A tyrosine lies on one of the helices of the target, a GrpB family protein from Alphaproteobacteria, offering a ring for nonpolar side chains to rest against and a hydroxyl for hydrogen bonding. The starting design, an 86-residue minibinder, uses both. All structures and outcomes here come from computation, and none has been measured in an experiment.

Target sequence: MPLAKYKAIVVLGYDPAWPTQFEEIKDKLCRLLDGMVADIAHIGSTSVPGLCAKPKIDVDVVLESEELIPQGVERLKLAGYTYHGNKYNDGMWAFTTGRSSFGERVYLCAPGTPTHQKRLFFRDHLRANPEDSATYGELKQRLASETDNDWDHYTGNKGSFCSLHRKKGRLTPHSSGQITQGSHCSRDP

Starting binder sequence: QSSPEKIKKVIEELQSAKSQDEVADILEDHLFKSKLFKEMSIEAAELFLKLLGKLGFDDDADDDEDDDETFESILERFIKALEKQQ

Structure prediction before any mutation:
Amino acid sequence: MPLAKYKAIVVLGYDPAWPTQFEEIKDKLCRLLDGMVADIAHIGSTSVPGLCAKPKIDVDVVLESEELIPQGVERLKLAGYTYHGNKYNDGMWAFTTGRSSFGERVYLCAPGTPTHQKRLFFRDHLRANPEDSATYGELKQRLASETDNDWDHYTGNKGSFCSLHRKKGRLTPHSSGQITQGSHCSRDP
Amino acid sequence: QSSPEKIKKVIEELQSAKSQDEVADILEDHLFKSKLFKEMSIEAAELFLKLLGKLGFDDDADDDEDDDETFESILERFIKALEKQQ
């Protein structure tokens, strides 16, 4: 039962710490990619308040131009990111790291990349439509549970790397959330 | 226009699509903006999530064990699931 039952979809309830974790990642990326960044955006399900998600922070980095992509790729590889390439041949160069208790998925792209625009639409639509967000979250939870004949939704340690399940009476040691909104890597407010 | 009629139109547009970008536009316009995804059967909803992952909207829906399944195969199954609920 093990192989067919362990679907990759692991979904946790929304964690209000996710925006703070994004800001920490953004600050790091601003330093690693100094001089090259046009924008850094929190995308994916962790960017939508109240939406359940895999506990991975998804980040799109728009570089100042397409010509900078090779240098950006090199800088992230040297910083310890695992490079996955332009996975879907859509102009999004993918990276992951598991340095913290949450994973990161970082994408480099050029200005105007259509996939990036789709990700912004997805985020903005769900942020503006809480009912749609709730329905989408329910669908993800159903998919996760329906593939688990023995995964056992109750005993499954879904947040094994995210067991600091915070908002329901657990304490998250997350106090170092210095917010550097003023980084010139950021877009104007 | 009723949900069955809107779904029929979406099916026709998906059957005529010539690229992944066209499919993504159709999904964005009809299923999200028109809120038709709330009207999907469970089978259609599962395939919808797989398409979102393959199209890059949200990676949470990916890592399926069917890594060998092509985008075209998933799309065909999605269309059939929509037709079935008609």

That tyrosine is the target's Y136. The binder meets it with L49 and L52 from helix 3 and with D58 from the acidic loop that follows, while binder helix 2 lies along the target's K118, F121 and F122. Each trial is compared with the baseline, the best design up to that point.

## Trial 1: positions 28 and 47

Is the pair E28->L and L47->Y likely to be harmful to binding?

Prediction: No, likely beneficial. In binder helix 2, E28 touches the target's F121, whereas leucine also reaches K118 and F122. Position 47, in helix 3, makes no lasting contact as either residue. The binder settles differently, and its D58 gains a salt bridge to the target's K140. An uncharged side chain plausibly suits the aromatic patch better than a carboxylate, but the replacements come together, so neither can take the credit. Both enter the baseline.

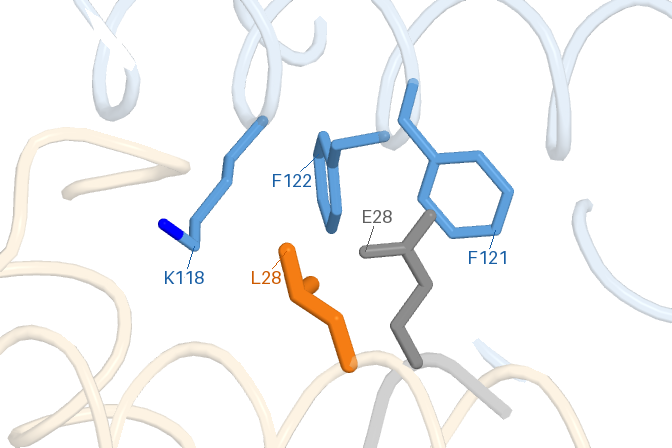
E28->L beside the target's K118, F121 and F122, with the old side chain gray, the new one orange and target residues blue. Here and below, any dashes link polar atoms that lie close in one sampled model; the discussion ignores those that don't recur across predictions.

## Trial 2: position 45

With A45->K, would the binder hold the target more firmly?

Prediction: No, less firmly. A45, in binder helix 3, rests against the target's L139. Lysine keeps that contact and adds a salt bridge to E146, but the binder moves. Its I42 leaves the target's R142, other contacts break, and its D59 approaches the like-charged target D58. Making room for a long side chain may cost more than an exposed salt bridge returns. Alanine stays.

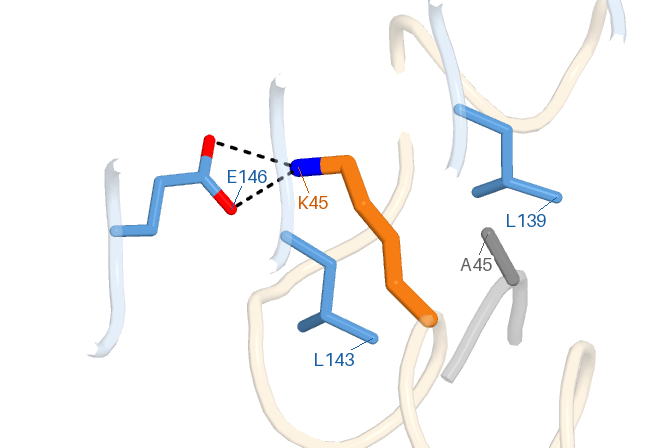
A45->K with the target's L139, L143 and E146.

## Trial 3: positions 28 and 54

Do the binder replacements L28->V and K54->V together help, hurt or leave binding alone?

Prediction: Neutral. Valine at 28 only grazes the target's F121, giving up leucine's reach to K118 and F122. At 54, in helix 3, valine loses the lysine's contact with target Y88. The binder repositions, and its M40 backbone gains a hydrogen bond to target R142. Either the lost contacts matter little or the new ones offset them, so leucine's wider reach does not look essential. The baseline is unchanged.

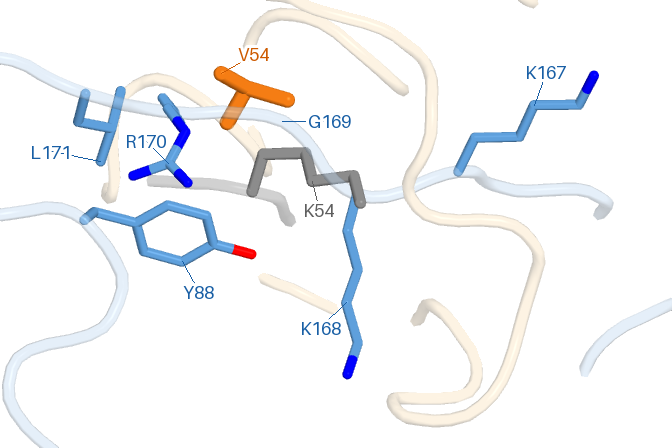
Binder K54->V with the target's Y88 and the stretch from K167 to L171.

## Trial 4: positions 38 and 63

Do K38->N and D63->E damage the interface?

Prediction: No, binding likely holds. Both are binder loop positions. K38 leans on the target's T135, and asparagine forms a hydrogen bond with that residue instead. D63 touches target K7, while glutamate finds no regular partner. The polar threonine seems to accept either neighbor, although opposing effects could be hidden within the pair. Neither replacement is kept.

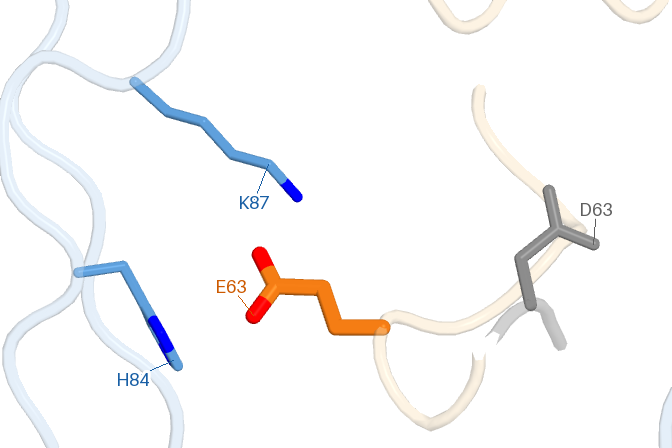
D63->E near the target's H84 and K87, with the old binder laid onto the new pose.

## Trial 5: position 20

Gain, loss or no change from Q20->R?

Prediction: Gain. Glutamine and arginine at this position in binder helix 2 both lie against the target's Y88. Arginine's flat, charged end can interact favorably with an aromatic ring, which is one possible reason. Yet no new contact appears, and binder D60 loses some packing with target K140, so the contacts do not explain the result. R20 joins the baseline.

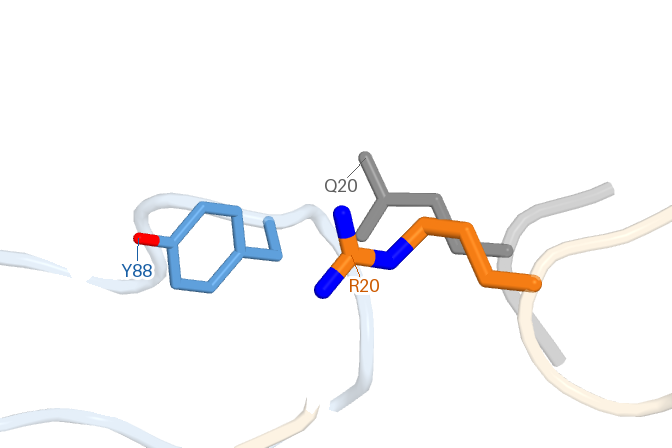
Q20->R next to the target's Y88.

## Trial 6: position 33

Is K33->R likely to be harmful to binding?

Prediction: No, likely neutral. Neither side chain engages the target consistently from this spot in binder helix 2, and the positive charge is preserved. The binder's acidic loop picks up contacts with the target's V10, K56 and R105, to no evident benefit. The baseline keeps lysine.

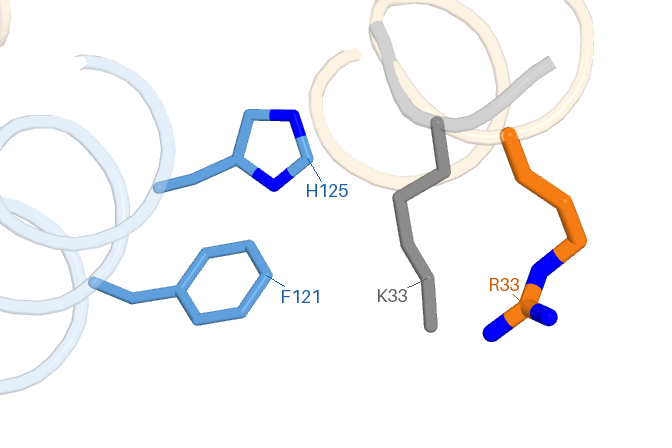
K33->R with the target's F121 and H125.

## Trial 7: position 63

Would D63->N give the binder a firmer hold?

Prediction: No, about as firm as before. In the current baseline, this loop aspartate just brushes the target's R105, and asparagine has no stable contact. Binder D59 loses a backbone hydrogen bond to R105, while D60 regains packing with target K140. With glutamate also tolerated in trial 4, position 63 appears peripheral. Aspartate remains.

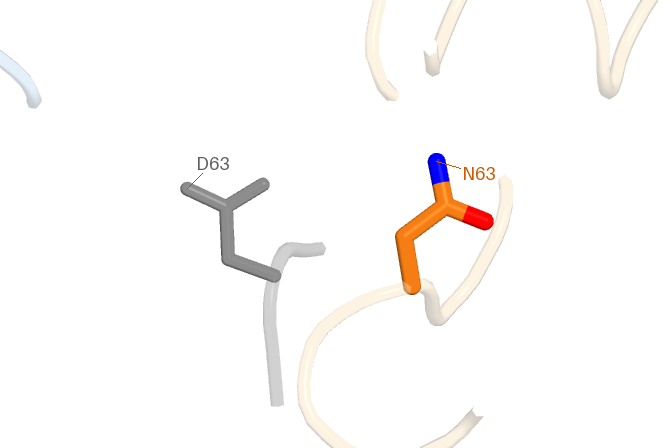
D63->N with the old binder laid onto the new pose and no target residue close enough to draw.

## Trial 8: position 66

How does D66->E rate: helpful, harmful or neutral?

Prediction: Neutral. The replacement lengthens a side chain in the binder's acidic loop and keeps its charge. Neither version has a persistent partner on the target, which probably explains the indifference. It is not carried forward.

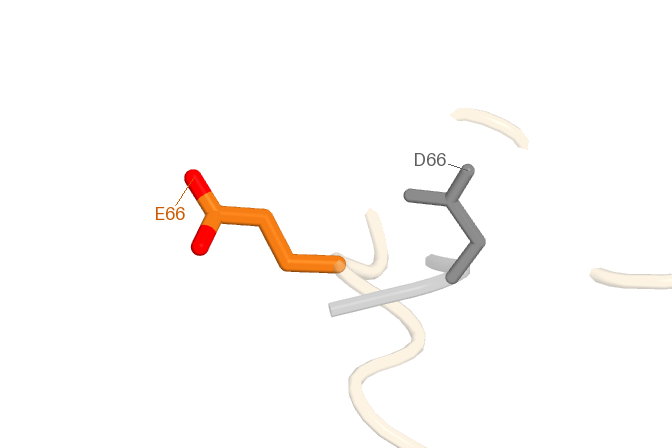
D66->E with the old binder laid onto the new pose and no target residue near enough to show.

## Trial 9: position 37

Does F37->H damage the interface?

Prediction: No, it likely benefits binding. From the loop between binder helices 2 and 3, F37 lies against the target's D132, T135 and Y136. Histidine sits farther along that target helix, against T135, E138 and L139. It forms a hydrogen bond with E138, and its backbone forms one with R142.

The binder moves too. Its L31 and F32 gain contact with target T135, while its R20 leaves target Y88 and its A24 and D25 leave target K118. A compact ring that can also hydrogen bond seems to suit this partly polar surface, enough to outweigh those losses. H37 enters the baseline.

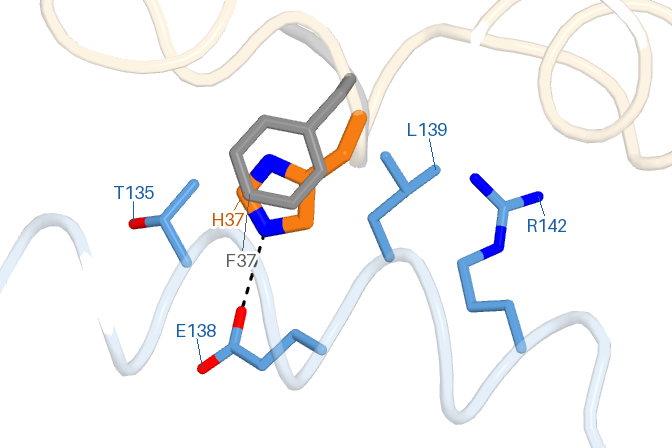
F37->H among the target's T135, E138, L139 and R142, with the old binder laid onto the new pose.

## Trial 10: position 68

Does D68->S bring a gain, a loss or no change?

Prediction: No change. Neither aspartate nor serine at this binder loop position stays in touch with the target, so the charge seems dispensable. A new backbone hydrogen bond from binder D62 to target K54 makes no apparent difference. The baseline stands.

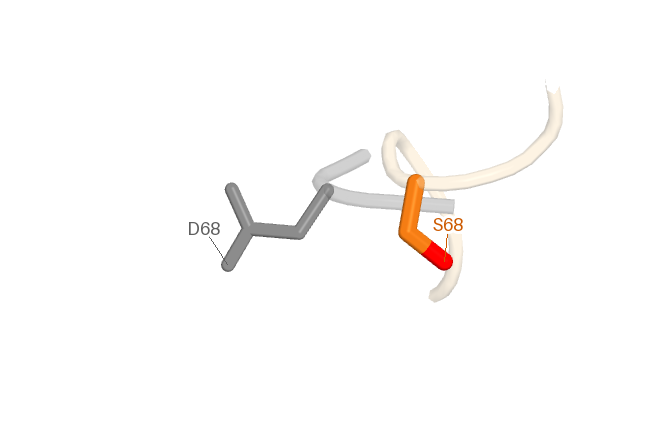
D68->S, with no target residue within drawing range.

## Trial 11: positions 59 and 60

Are D59->P and D60->N likely to harm binding?

Prediction: No, likely neutral. In the binder's loop, D59 forms a salt bridge with the target's R105. Proline gives that up, keeps the backbone hydrogen bond to R105, and nestles against target I43, D58, Y107 and R119.

Binder D60 has a salt bridge to target K140 and hydrogen bonds to S45 and the K54 backbone, but sits near the target's negatively charged D58. Asparagine retains the bond to K54 and loses the others, along with the repulsion. New packing and relief from like charges may balance the lost attractions. Both aspartates stay.

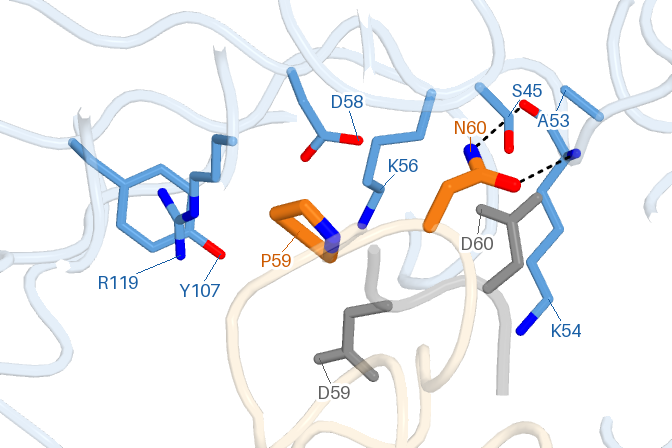
Binder D59->P and D60->N with target residues including S45, K54, D58, Y107 and R119.

## Trial 12: position 52

Would the binder grip more firmly with L52->I?

Prediction: No, about as firmly as before. L52, in binder helix 3, rests on the target's Y136. Isoleucine is equally large and nonpolar but branches nearer the backbone, and it only skims the tyrosine. Close packing from this position appears optional. Leucine is retained.

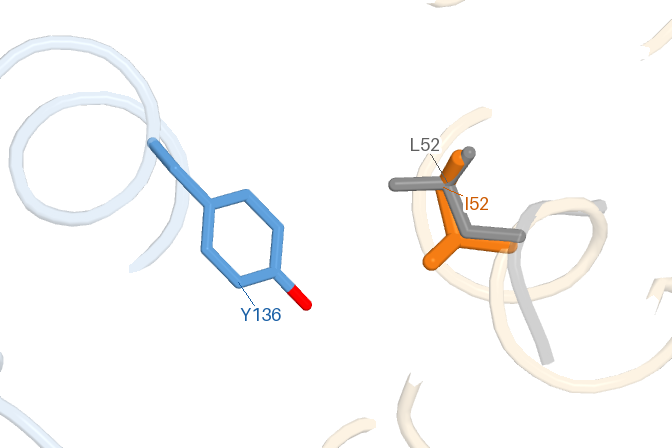
L52->I beside the target's Y136.

## Trial 13: position 49

Does L49->V help, hurt or make no difference?

Prediction: It hurts, by a large margin. From binder helix 3, L49 reaches the target's Y136, K140 and L143. The shorter valine touches L139 and L143 but loses Y136 and K140, and the binder changes its seating. Leucine's length probably fills the space between the tyrosine ring and the lysine's hydrocarbon stem. Valine is also less favorable in a helix. L49 stays.

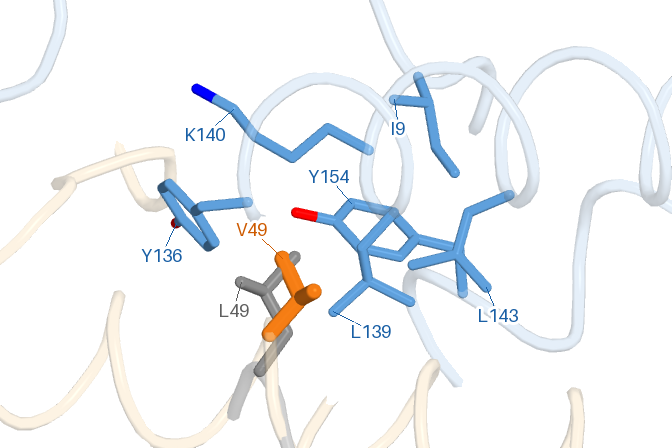
L49->V amid target residues including Y136, L139, K140 and L143.

## Trial 14: position 42

Does I42->M damage the interface?

Prediction: Yes, binding likely suffers. I42, in binder helix 3, touches the target's Y6 and R142. Methionine keeps R142 but trades Y6 for L143. The binder slides, recovering the Y88 and K118 contacts surrendered in trial 9 while its L31 and F32 lose target T135. The branched isoleucine may steady the newer arrangement better than flexible methionine does. The baseline keeps I42.

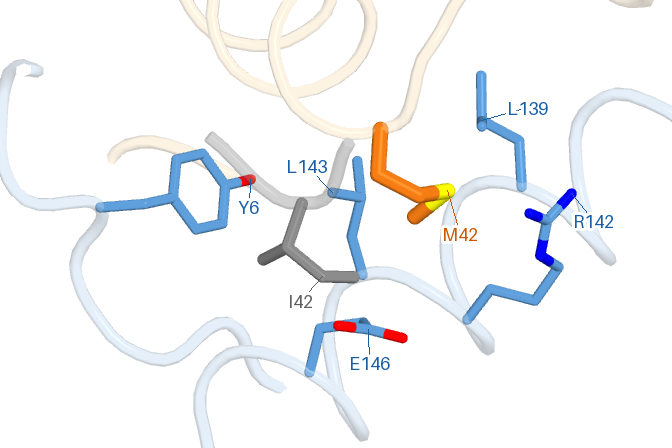
I42->M with the target's Y6, L139, R142, L143 and E146.

## Trial 15: position 37

Gain, loss or no change from H37->R?

Prediction: A large loss. Arginine might seem a natural partner for the target's E138, but in the model it only touches and hydrogen bonds to T135. Histidine's contacts with E138 and L139 disappear, as does the backbone bond to R142. The long side chain apparently cannot sit where the ring does, and nearby R142 may discourage its positive charge. Histidine remains.

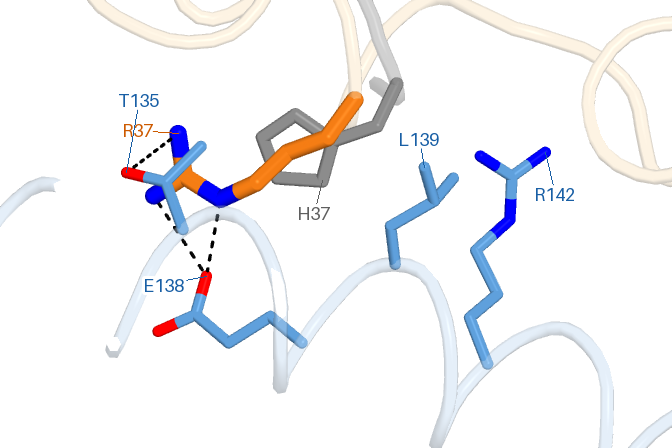
H37->R with the target's T135, E138, L139 and R142.

## Trial 16: positions 37 and 52

Is the combination of H37->F and L52->I likely to be harmful to binding?

Prediction: Yes, likely harmful. Phenylalanine touches the target's T135 and L139, but the hydrogen bonds to E138 and R142 are gone. Isoleucine again makes only glancing contact with target Y136. The binder drifts back toward target Y88 and K118, and its L31 and F32 leave T135. Since L52->I alone is neutral in trial 12, losing histidine is the likelier cause, in agreement with trial 9. Neither replacement is kept.

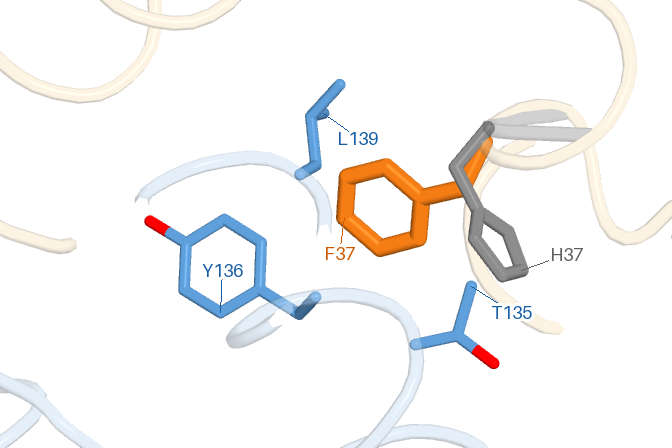
H37->F near the target's T135, Y136 and L139, with the old binder laid onto the new pose.

## The resulting design

The best design is the baseline established in trial 9, carrying Q20->R, E28->L, F37->H and L47->Y. It is predicted to bind far better than the starting design, and its interface is modelled with confidence.

Final binder sequence: QSSPEKIKKVIEELQSAKSRDEVADILLDHLFKSKLHKEMSIEAAEYFLKLLGKLGFDDDADDDEDDDETFESILERFIKALEKQQ

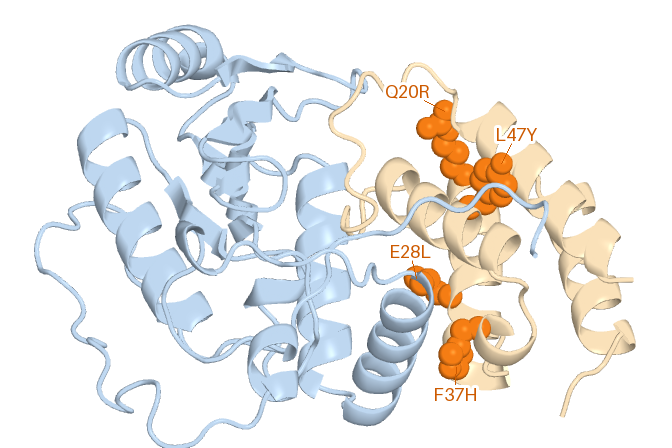
The whole final complex, with the target pale blue, the binder pale orange and side chains that differ from the start shown as orange spheres.

## What this target wants

The predictions favor a binder that fits closely along the target helix running through T135, Y136 and L143. Binder position 49 calls for a nonpolar side chain with leucine's reach to Y136 and K140. At 37, histidine is preferred, pairing a compact ring with a hydrogen bond to E138. Branched isoleucine suits 42, beside the target's Y6 and R142, and small alanine does better than lysine at 45.

The modelled interface also rests on the binder's aromatic F32 and F57, and on its D58, which hydrogen bonds to the target's S45 and Y136. None of these is varied, so their preferences are unknown. Arginine is favored over glutamine at 20, and leucine at 28 with tyrosine at 47 is favored as a pair, though none of them keeps a steady contact in the final model. Binder positions 33, 38, 52, 59, 60, 63, 66 and 68 tolerate the replacements tried.

The predictions argue most strongly against shortening L49 or putting arginine at 37, and also against phenylalanine at 37, methionine at 42 and lysine at 45. Along this helix, they favor a good fit over an added charge.